The target was a contact-dependent growth inhibition system immunity protein from Kitasatospora herbaricolor.

Target sequence: MMEYLAASYFHQDYRLESDSPIGNLGRFLENEGAAAGQELLSEIQVILSCDMSESEIREIWIETYRSAYNPGVDGITNRKWMECMAAFLASHLDGL

Starting binder sequence: MPKGKSPDRTNKILKKLIKKAIKKIDKVAKNTKDPKDIEILKKMKKRLKEFEKNEDLDYDEVYDYMPKVLPYIKKIQ

Every structure and outcome here was computed, and none was checked by experiment.

## Mutant 1

We begin with two substitutions in the binder, Gly4Arg and Pro67Met. Gly4 had no steady contact with the target, while Pro67, in helix 3, rested against target Val46. The pair was predicted to be beneficial, and this became the best design so far. Arg4 formed a salt bridge with target Glu39, and Met67 reached Ser42 as well as Val46. Either the charge pair or the broader packing could explain the gain.

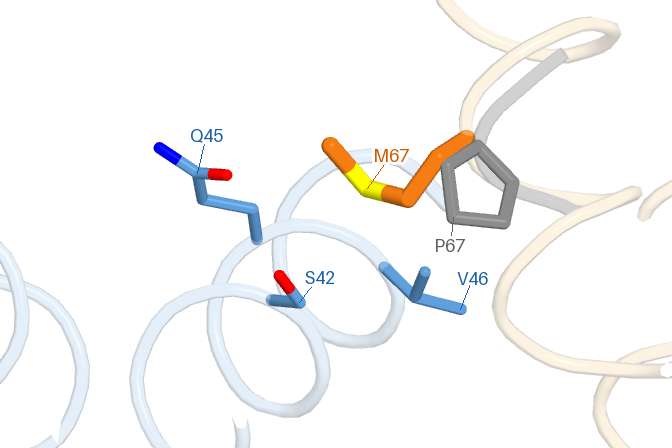
Pro67Met beside target Ser42, Gln45 and Val46, with the old side chain in gray, the new one in orange and target residues in blue. Only one of the repeated predictions is pictured each time, with dashes for its possible hydrogen bonds; the discussion ignores those that don't recur across predictions.

## Mutant 2

Next came Pro2Thr, Lys16Val and Lys24Arg. Pro2 lacked a steady partner, Lys16 lay against target Met52 and paired with Glu56 and Glu59, and Lys24 paired with Asp51. The mutant scored below the best design so far. Thr2 found no partner and Arg24 kept the salt bridge, but Val16 only grazed Met52 and Glu56. Removing a long, positive side chain from that acidic patch may have contributed.

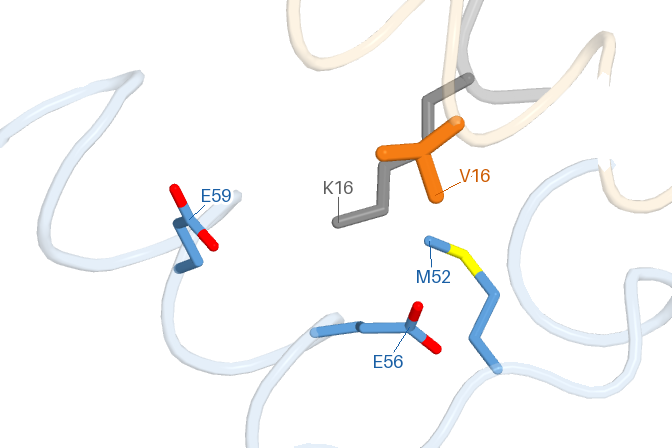
Lys16Val with target Met52, Glu56 and Glu59.

## Mutant 3

Tyr63Arg replaced a binder ring that lay across target Glu43 and Val46. This substitution was expected to hurt. Arg63 left both residues for a salt bridge with target Glu39, and binder Lys12 lost its pairing with target Glu59. The new charge pair apparently did not make up for the ring's packing.

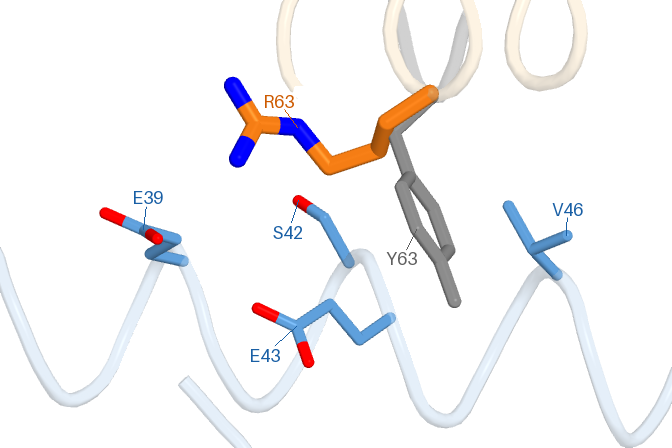
Tyr63Arg with target Glu39, Ser42, Glu43 and Val46.

## Mutant 4

This mutant combined Arg9Met, Leu17Val and Tyr59Phe. Arg9 had touched target Thr64, Leu17 had nestled among Val46, Ile47, Cys50 and Met52, and Tyr59 had hydrogen-bonded to Glu43. It underperformed badly in silico. Met9 moved to target Glu43 and Ile47, Phe59 lacked the hydrogen bond, and Val17 reached only Val46 and Cys50. An underfilled hydrophobic patch was a plausible cause, though the three changes could not be separated.

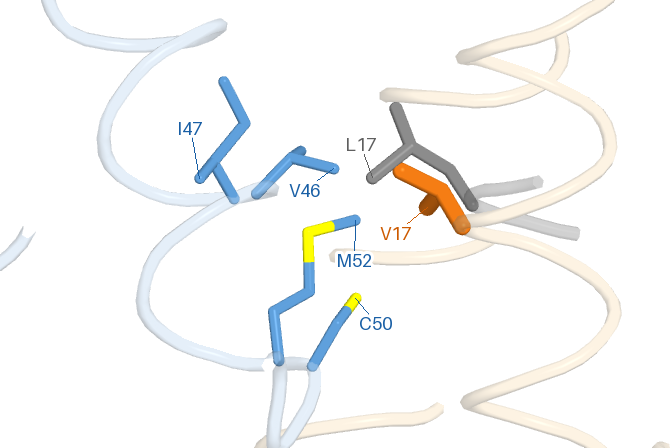
Leu17Val with target Val46, Ile47, Cys50 and Met52.

## Mutant 5

Now take Lys24Arg alone, where the binder's lysine had leaned on target Asp51 and formed a salt bridge with it. The substitution was predicted to be deleterious. Arg24 hydrogen-bonded to the backbone of target Ser49 instead. Since arginine had kept the bridge in mutant 2, which also fared worse, lysine's advantage may have involved shape as well as charge.

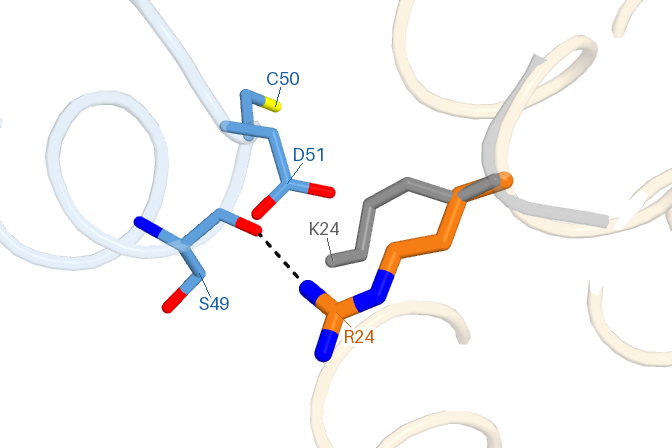
Lys24Arg with target Ser49, Cys50 and Asp51.

## Mutant 6

Leu17Thr changed only the binder leucine surrounded by target Val46, Ile47, Cys50 and Met52. It scored far below the best design so far, and the binder could no longer be placed on the target with confidence. Threonine is shorter and carries a hydroxyl, so it probably neither filled nor suited this greasy surface.

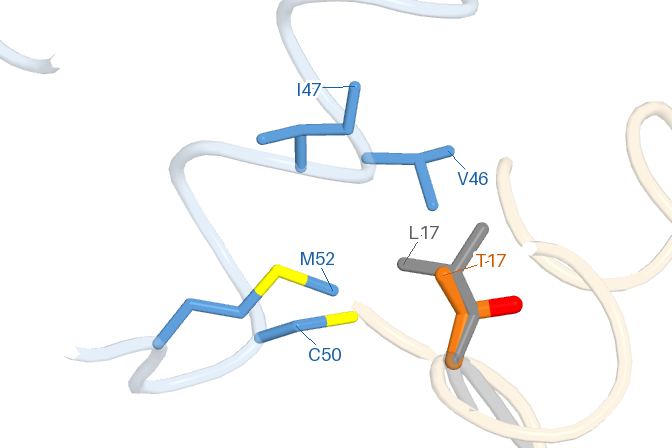
Leu17Thr with target Val46, Ile47, Cys50 and Met52.

## Mutant 7

With Tyr59Thr, the binder gave up a ring that had touched and hydrogen-bonded to target Glu43. The mutant outperformed the best design so far by a wide margin in silico and took its place. Thr59 hardly reached Glu43, while binder Thr10 gained a hydrogen bond to target Tyr65. Perhaps the smaller side chain let the binder settle differently, but the contacts did not fully explain so large a gain.

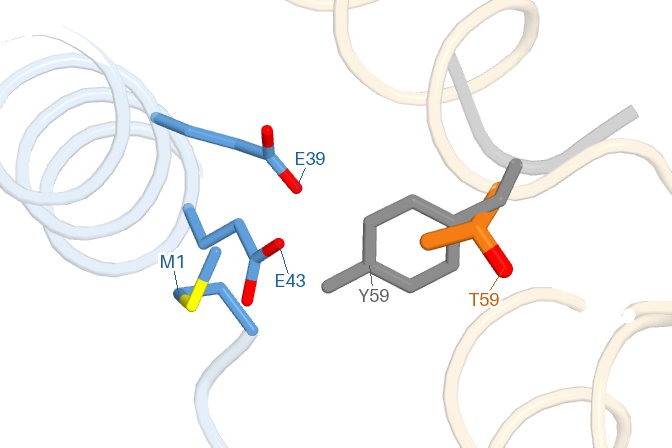
Tyr59Thr with target Met1, Glu39 and Glu43.

## Mutant 8

Met67Ala shortened a binder side chain that stretched over target Ser42, Gln45 and Val46. This was expected to hurt. Ala67 only brushed Ser42 and Val46. Elsewhere, binder Thr10 and Ile13 lost contact with target Tyr65, and binder Leu17 with Val46, so the cost may have come from a wider loosening of the interface.

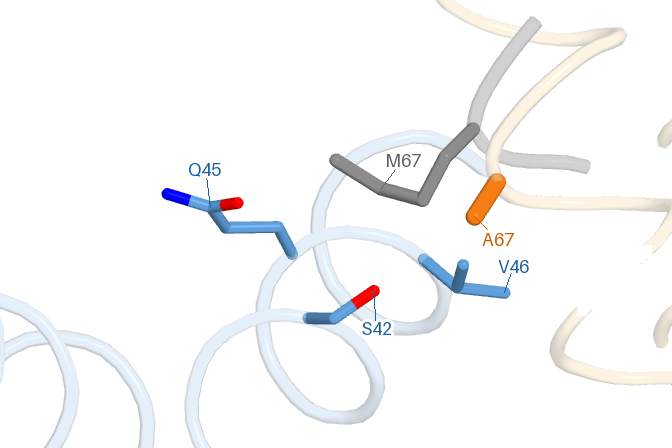
Met67Ala with target Ser42, Gln45 and Val46.

## Mutant 9

Here Leu17Thr was joined by Lys24Asn and Tyr63Thr. Leu17 had covered the hydrophobic patch around target Val46 and Met52, Lys24 had paired with Asp51, and Tyr63 had lain over Glu43 and Val46. The combination was predicted to be strongly deleterious, and no reliable placement emerged. Leu17Thr had done the same alone, so it may have been enough here too.

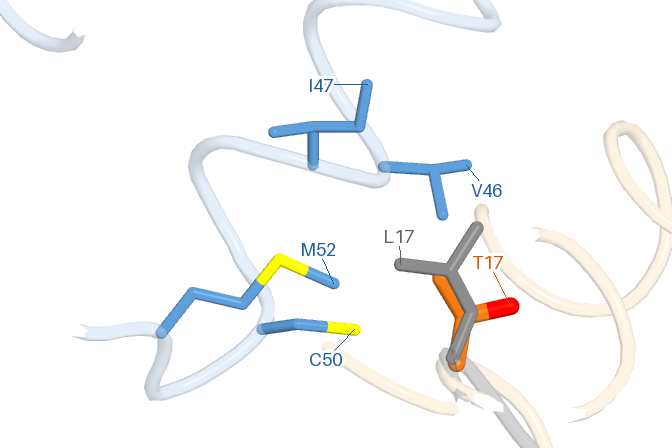
Leu17Thr with target Val46, Ile47, Cys50 and Met52.

## Mutant 10

The next substitutions were Pro7Thr, Ile13Val and Asp64Arg. Pro7 had skimmed target Glu3, Ile13 had sat against Ile60, Thr64 and Tyr65, and binder Asp64 had no steady partner. This mutant scored above the best design so far and replaced it.

Thr7 hydrogen-bonded to target Glu3, Val13 kept the isoleucine's partners, and Arg64 made no lasting contact. Binder Arg9 traded its salt bridge with Glu3 for contact with target Tyr65 and Arg66, and binder Lys16 let go of target Glu59. The new hydrogen bond may have helped, as may added positive charge near an acidic target, but neither was tested alone.

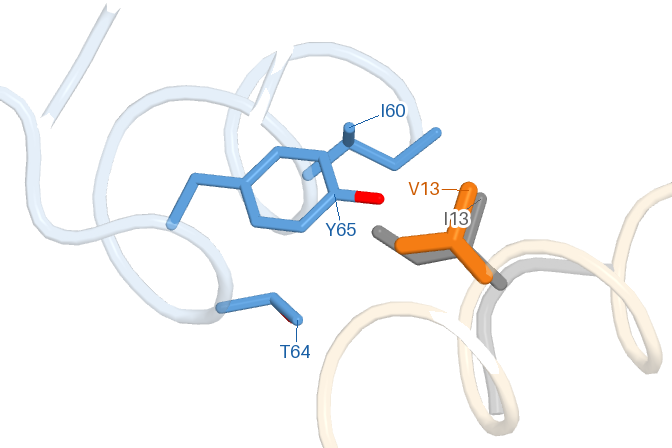
Ile13Val with target Ile60, Thr64 and Tyr65.

## Mutant 11

Arg9Leu, Lys12Met and Tyr63Glu came together. Arg9 had lain along target Thr64, Tyr65 and Arg66, Lys12 had just reached Glu59 and Thr64, and Tyr63 had covered Glu43 and Val46. They were expected to hurt considerably. Leu9 touched target Glu3 and Thr64, Met12 had no steady contact, and Glu63 put a negative charge beside target Glu43. That repulsion, along with the loss of two positive charges, probably suited this acidic surface poorly.

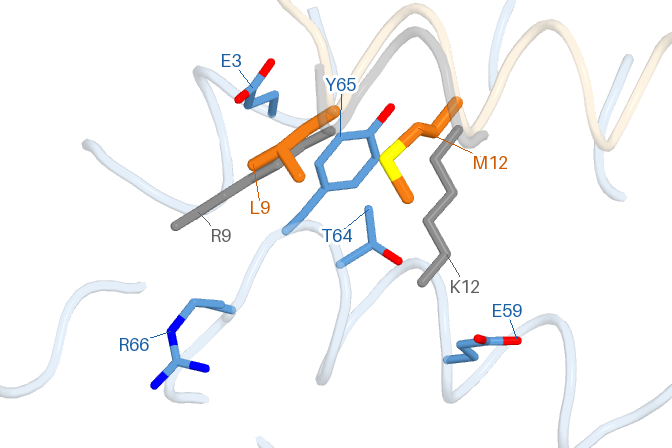
Arg9Leu and Lys12Met with target Glu3, Glu59, Thr64, Tyr65 and Arg66.

## Mutant 12

Then came Arg9Lys, Leu17Asp and Tyr63Phe. The old residues had met, respectively, target Thr64 through Arg66, the hydrophobic patch, and Glu43 with Val46. The mutant fell far short in silico, leaving the binder's position uncertain. Two substitutions were conservative, so suspicion fell on Asp17: burying a charge among nonpolar side chains is generally costly.

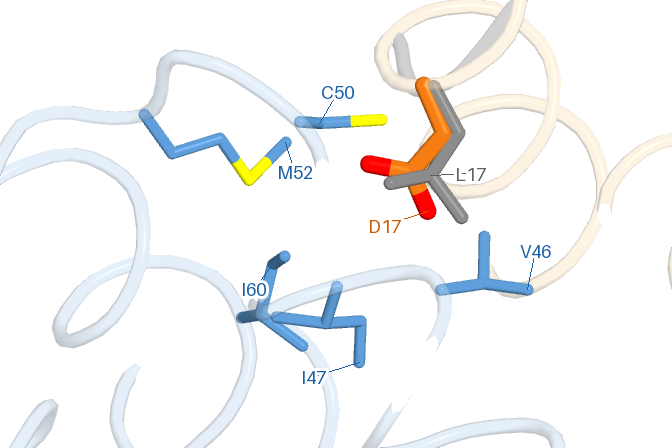
Leu17Asp, laid onto the earlier design's pose, with target Val46, Ile47, Cys50, Met52 and Ile60.

## Mutant 13

Consider Lys20Tyr, Lys24Pro and Leu70Asp. Lys20 had touched target Cys50 and Met52, hydrogen-bonded to the Asp51 backbone and paired with Glu56. Lys24 had paired with Asp51, and Leu70 had covered Val46, Ser49 and Cys50. The set was predicted to be highly deleterious.

Tyr20 stayed in contact and hydrogen-bonded to Glu56, but both lysine salt bridges were gone. Asp70 touched only Ser49, and binder Leu17 lost target Val46 and Cys50. Weaker hydrophobic packing probably mattered, and proline may also have disturbed helix 1.

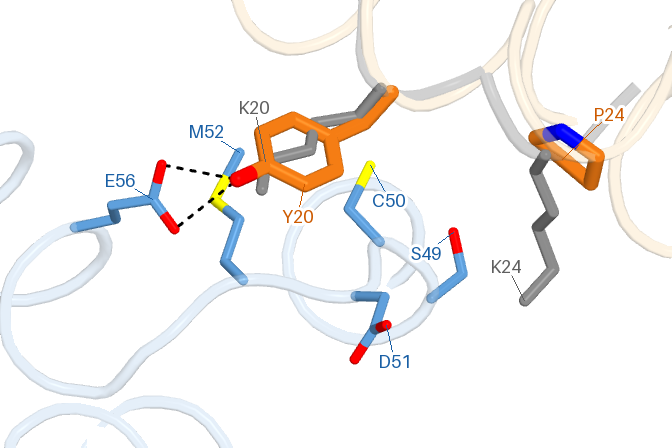
Lys20Tyr and Lys24Pro with target Ser49, Cys50, Asp51, Met52 and Glu56.

## Mutant 14

Met67Ala returned on the newer background, where the methionine still spanned target Ser42, Gln45 and Val46. It was predicted to be neutral and was not kept. Ala67 made only glancing contact with Val46, which binder Leu17 again lost. Unlike in mutant 8, the binder held on to target Tyr65, suggesting that the methionine's value depended on the rest of the interface.

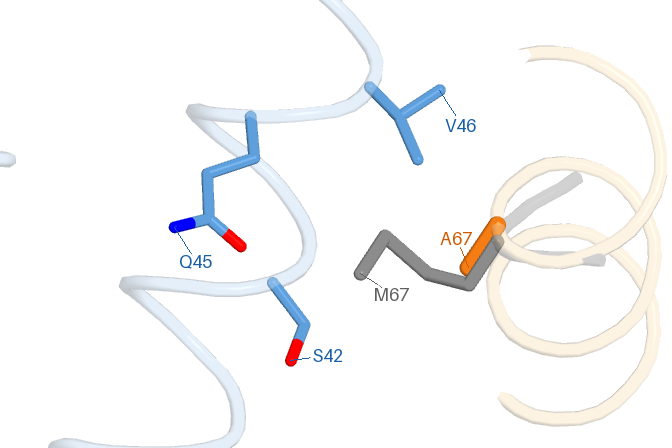
Met67Ala with target Ser42, Gln45 and Val46.

## Mutant 15

Lys12Met, Val13Ala and Lys24Pro all lay in the binder's helix 1. Lys12 had grazed target Glu59 and Thr64, Val13 had fitted against Ile60, Thr64 and Tyr65, and Lys24 had paired with Asp51. The mutant scored well below the best design so far. Met12 only brushed Thr64, Ala13 retained only Tyr65, and Pro24 had no steady partner. Binder Thr10 also lost its hydrogen bond to Tyr65. Too little bulk at position 13 and a proline in the helix were both plausible causes.

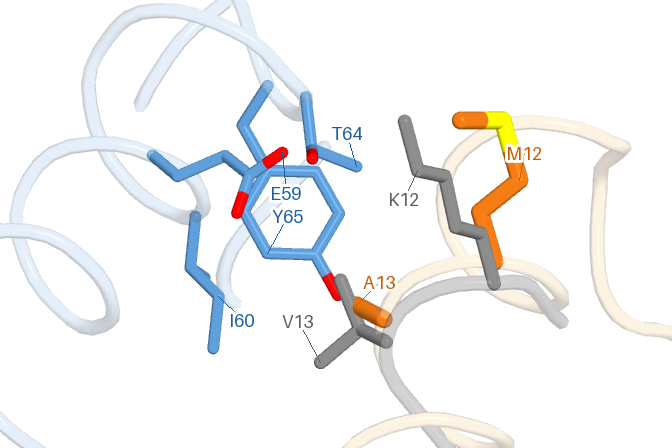
Val13Ala and Lys12Met with target Glu59, Ile60, Thr64 and Tyr65.

## Mutant 16

Arg9Lys, by itself, replaced a binder arginine that touched target Thr64, Tyr65 and the like-charged Arg66. It performed about equally in silico, and the arginine stayed. Lys9 touched target Glu3, Thr64 and Tyr65, while binder Lys16 regained its salt bridge with target Glu59. Either long, positive side chain seemed adequate here.

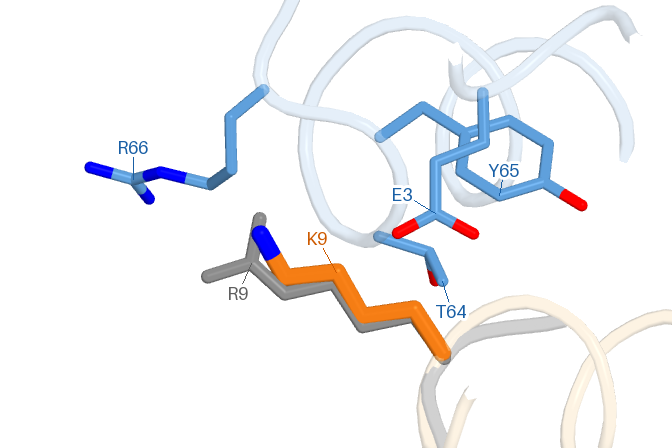
Arg9Lys with target Glu3, Thr64, Tyr65 and Arg66.

## Mutant 17

Arg9Lys was next combined with Asp60Asn and Tyr63Ile. Arg9 had run along target Thr64 through Arg66, Asp60 had sat near the like-charged Glu39, and Tyr63 had covered Glu43 and Val46. The trio was expected to hurt a great deal.

The binder shifted. Lys9 moved to target Glu59, Asn60 hydrogen-bonded to Glu3 and Tyr65, and Ile63 kept only Glu43. Binder Thr7 and Thr10 both lost target Glu3, with Thr10 bonding to Glu59 and Thr64 instead. Since Arg9Lys alone had been neutral, the other substitutions were the likelier cause.

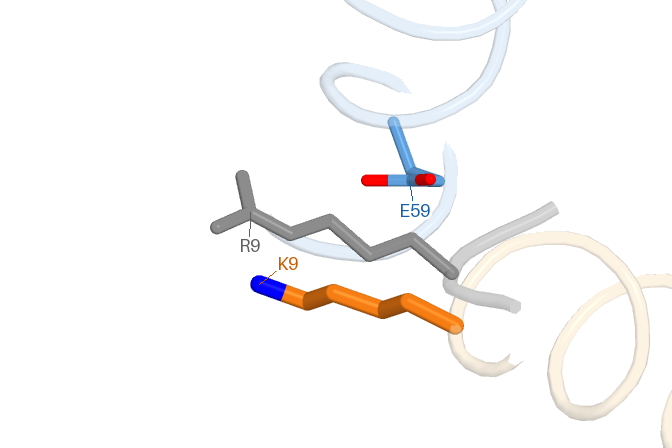
Arg9Lys with target Glu59, the old binder laid onto the new pose.

## Mutant 18

Lys30Ala changed a helix 1 residue with no steady target contact. The predicted effect was neutral, and it was not adopted. Ala30 made no contact either, as one might expect away from the interface.

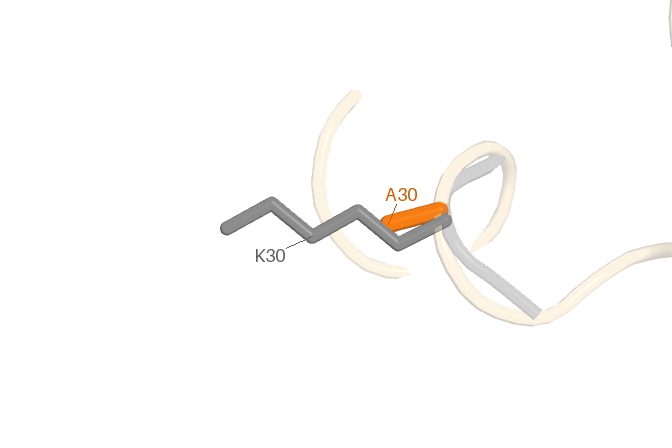
Lys30Ala, with no target residue close enough to be drawn.

## What the predictions favored

The overall best was mutant 10, carrying Gly4Arg, Pro7Thr, Ile13Val, Tyr59Thr, Asp64Arg and Pro67Met. It scored far above the starting design, with a confidently predicted interface.

Final binder sequence: MPKRKSTDRTNKVLKKLIKKAIKKIDKVAKNTKDPKDIEILKKMKKRLKEFEKNEDLDTDEVYRYMMKVLPYIKKIQ

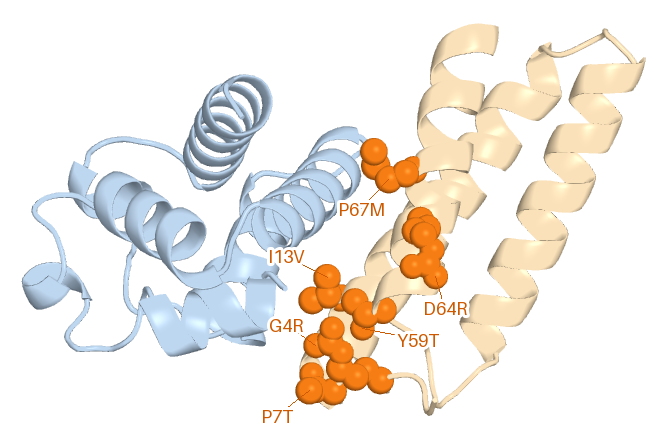
The whole final complex, with the target in pale blue, the binder in pale orange and side chains that differ from the start as orange spheres.

So what did this target want? Above all, the predictions favored leucine at binder position 17, against target Val46, Ile47, Cys50 and Met52. Binder Tyr63, Met66, Met67 and Leu70 added cover over target Val46. Every mutant replacing Tyr63 fared worse, although only arginine was tried alone, whereas Met67 mattered in one background and not another. At position 13, valine or isoleucine suited target Ile60, Thr64 and Tyr65.

Around this core, the predictions favored lysines at binder positions 16, 20 and 24, facing target Glu56 and Asp51. Binder Thr7 and Thr10 supplied hydrogen bonds to target Glu3, with Thr10 also reaching Tyr65. Position 9 accepted arginine or lysine, and position 59 did much better with threonine than tyrosine.

The clearest things to avoid in the binder were a short or polar residue at 17 and arginine at 24 or 63. On evidence from combined substitutions only, the predictions also argued against acids at 63 or 70, alanine at 13 and proline within helix 1.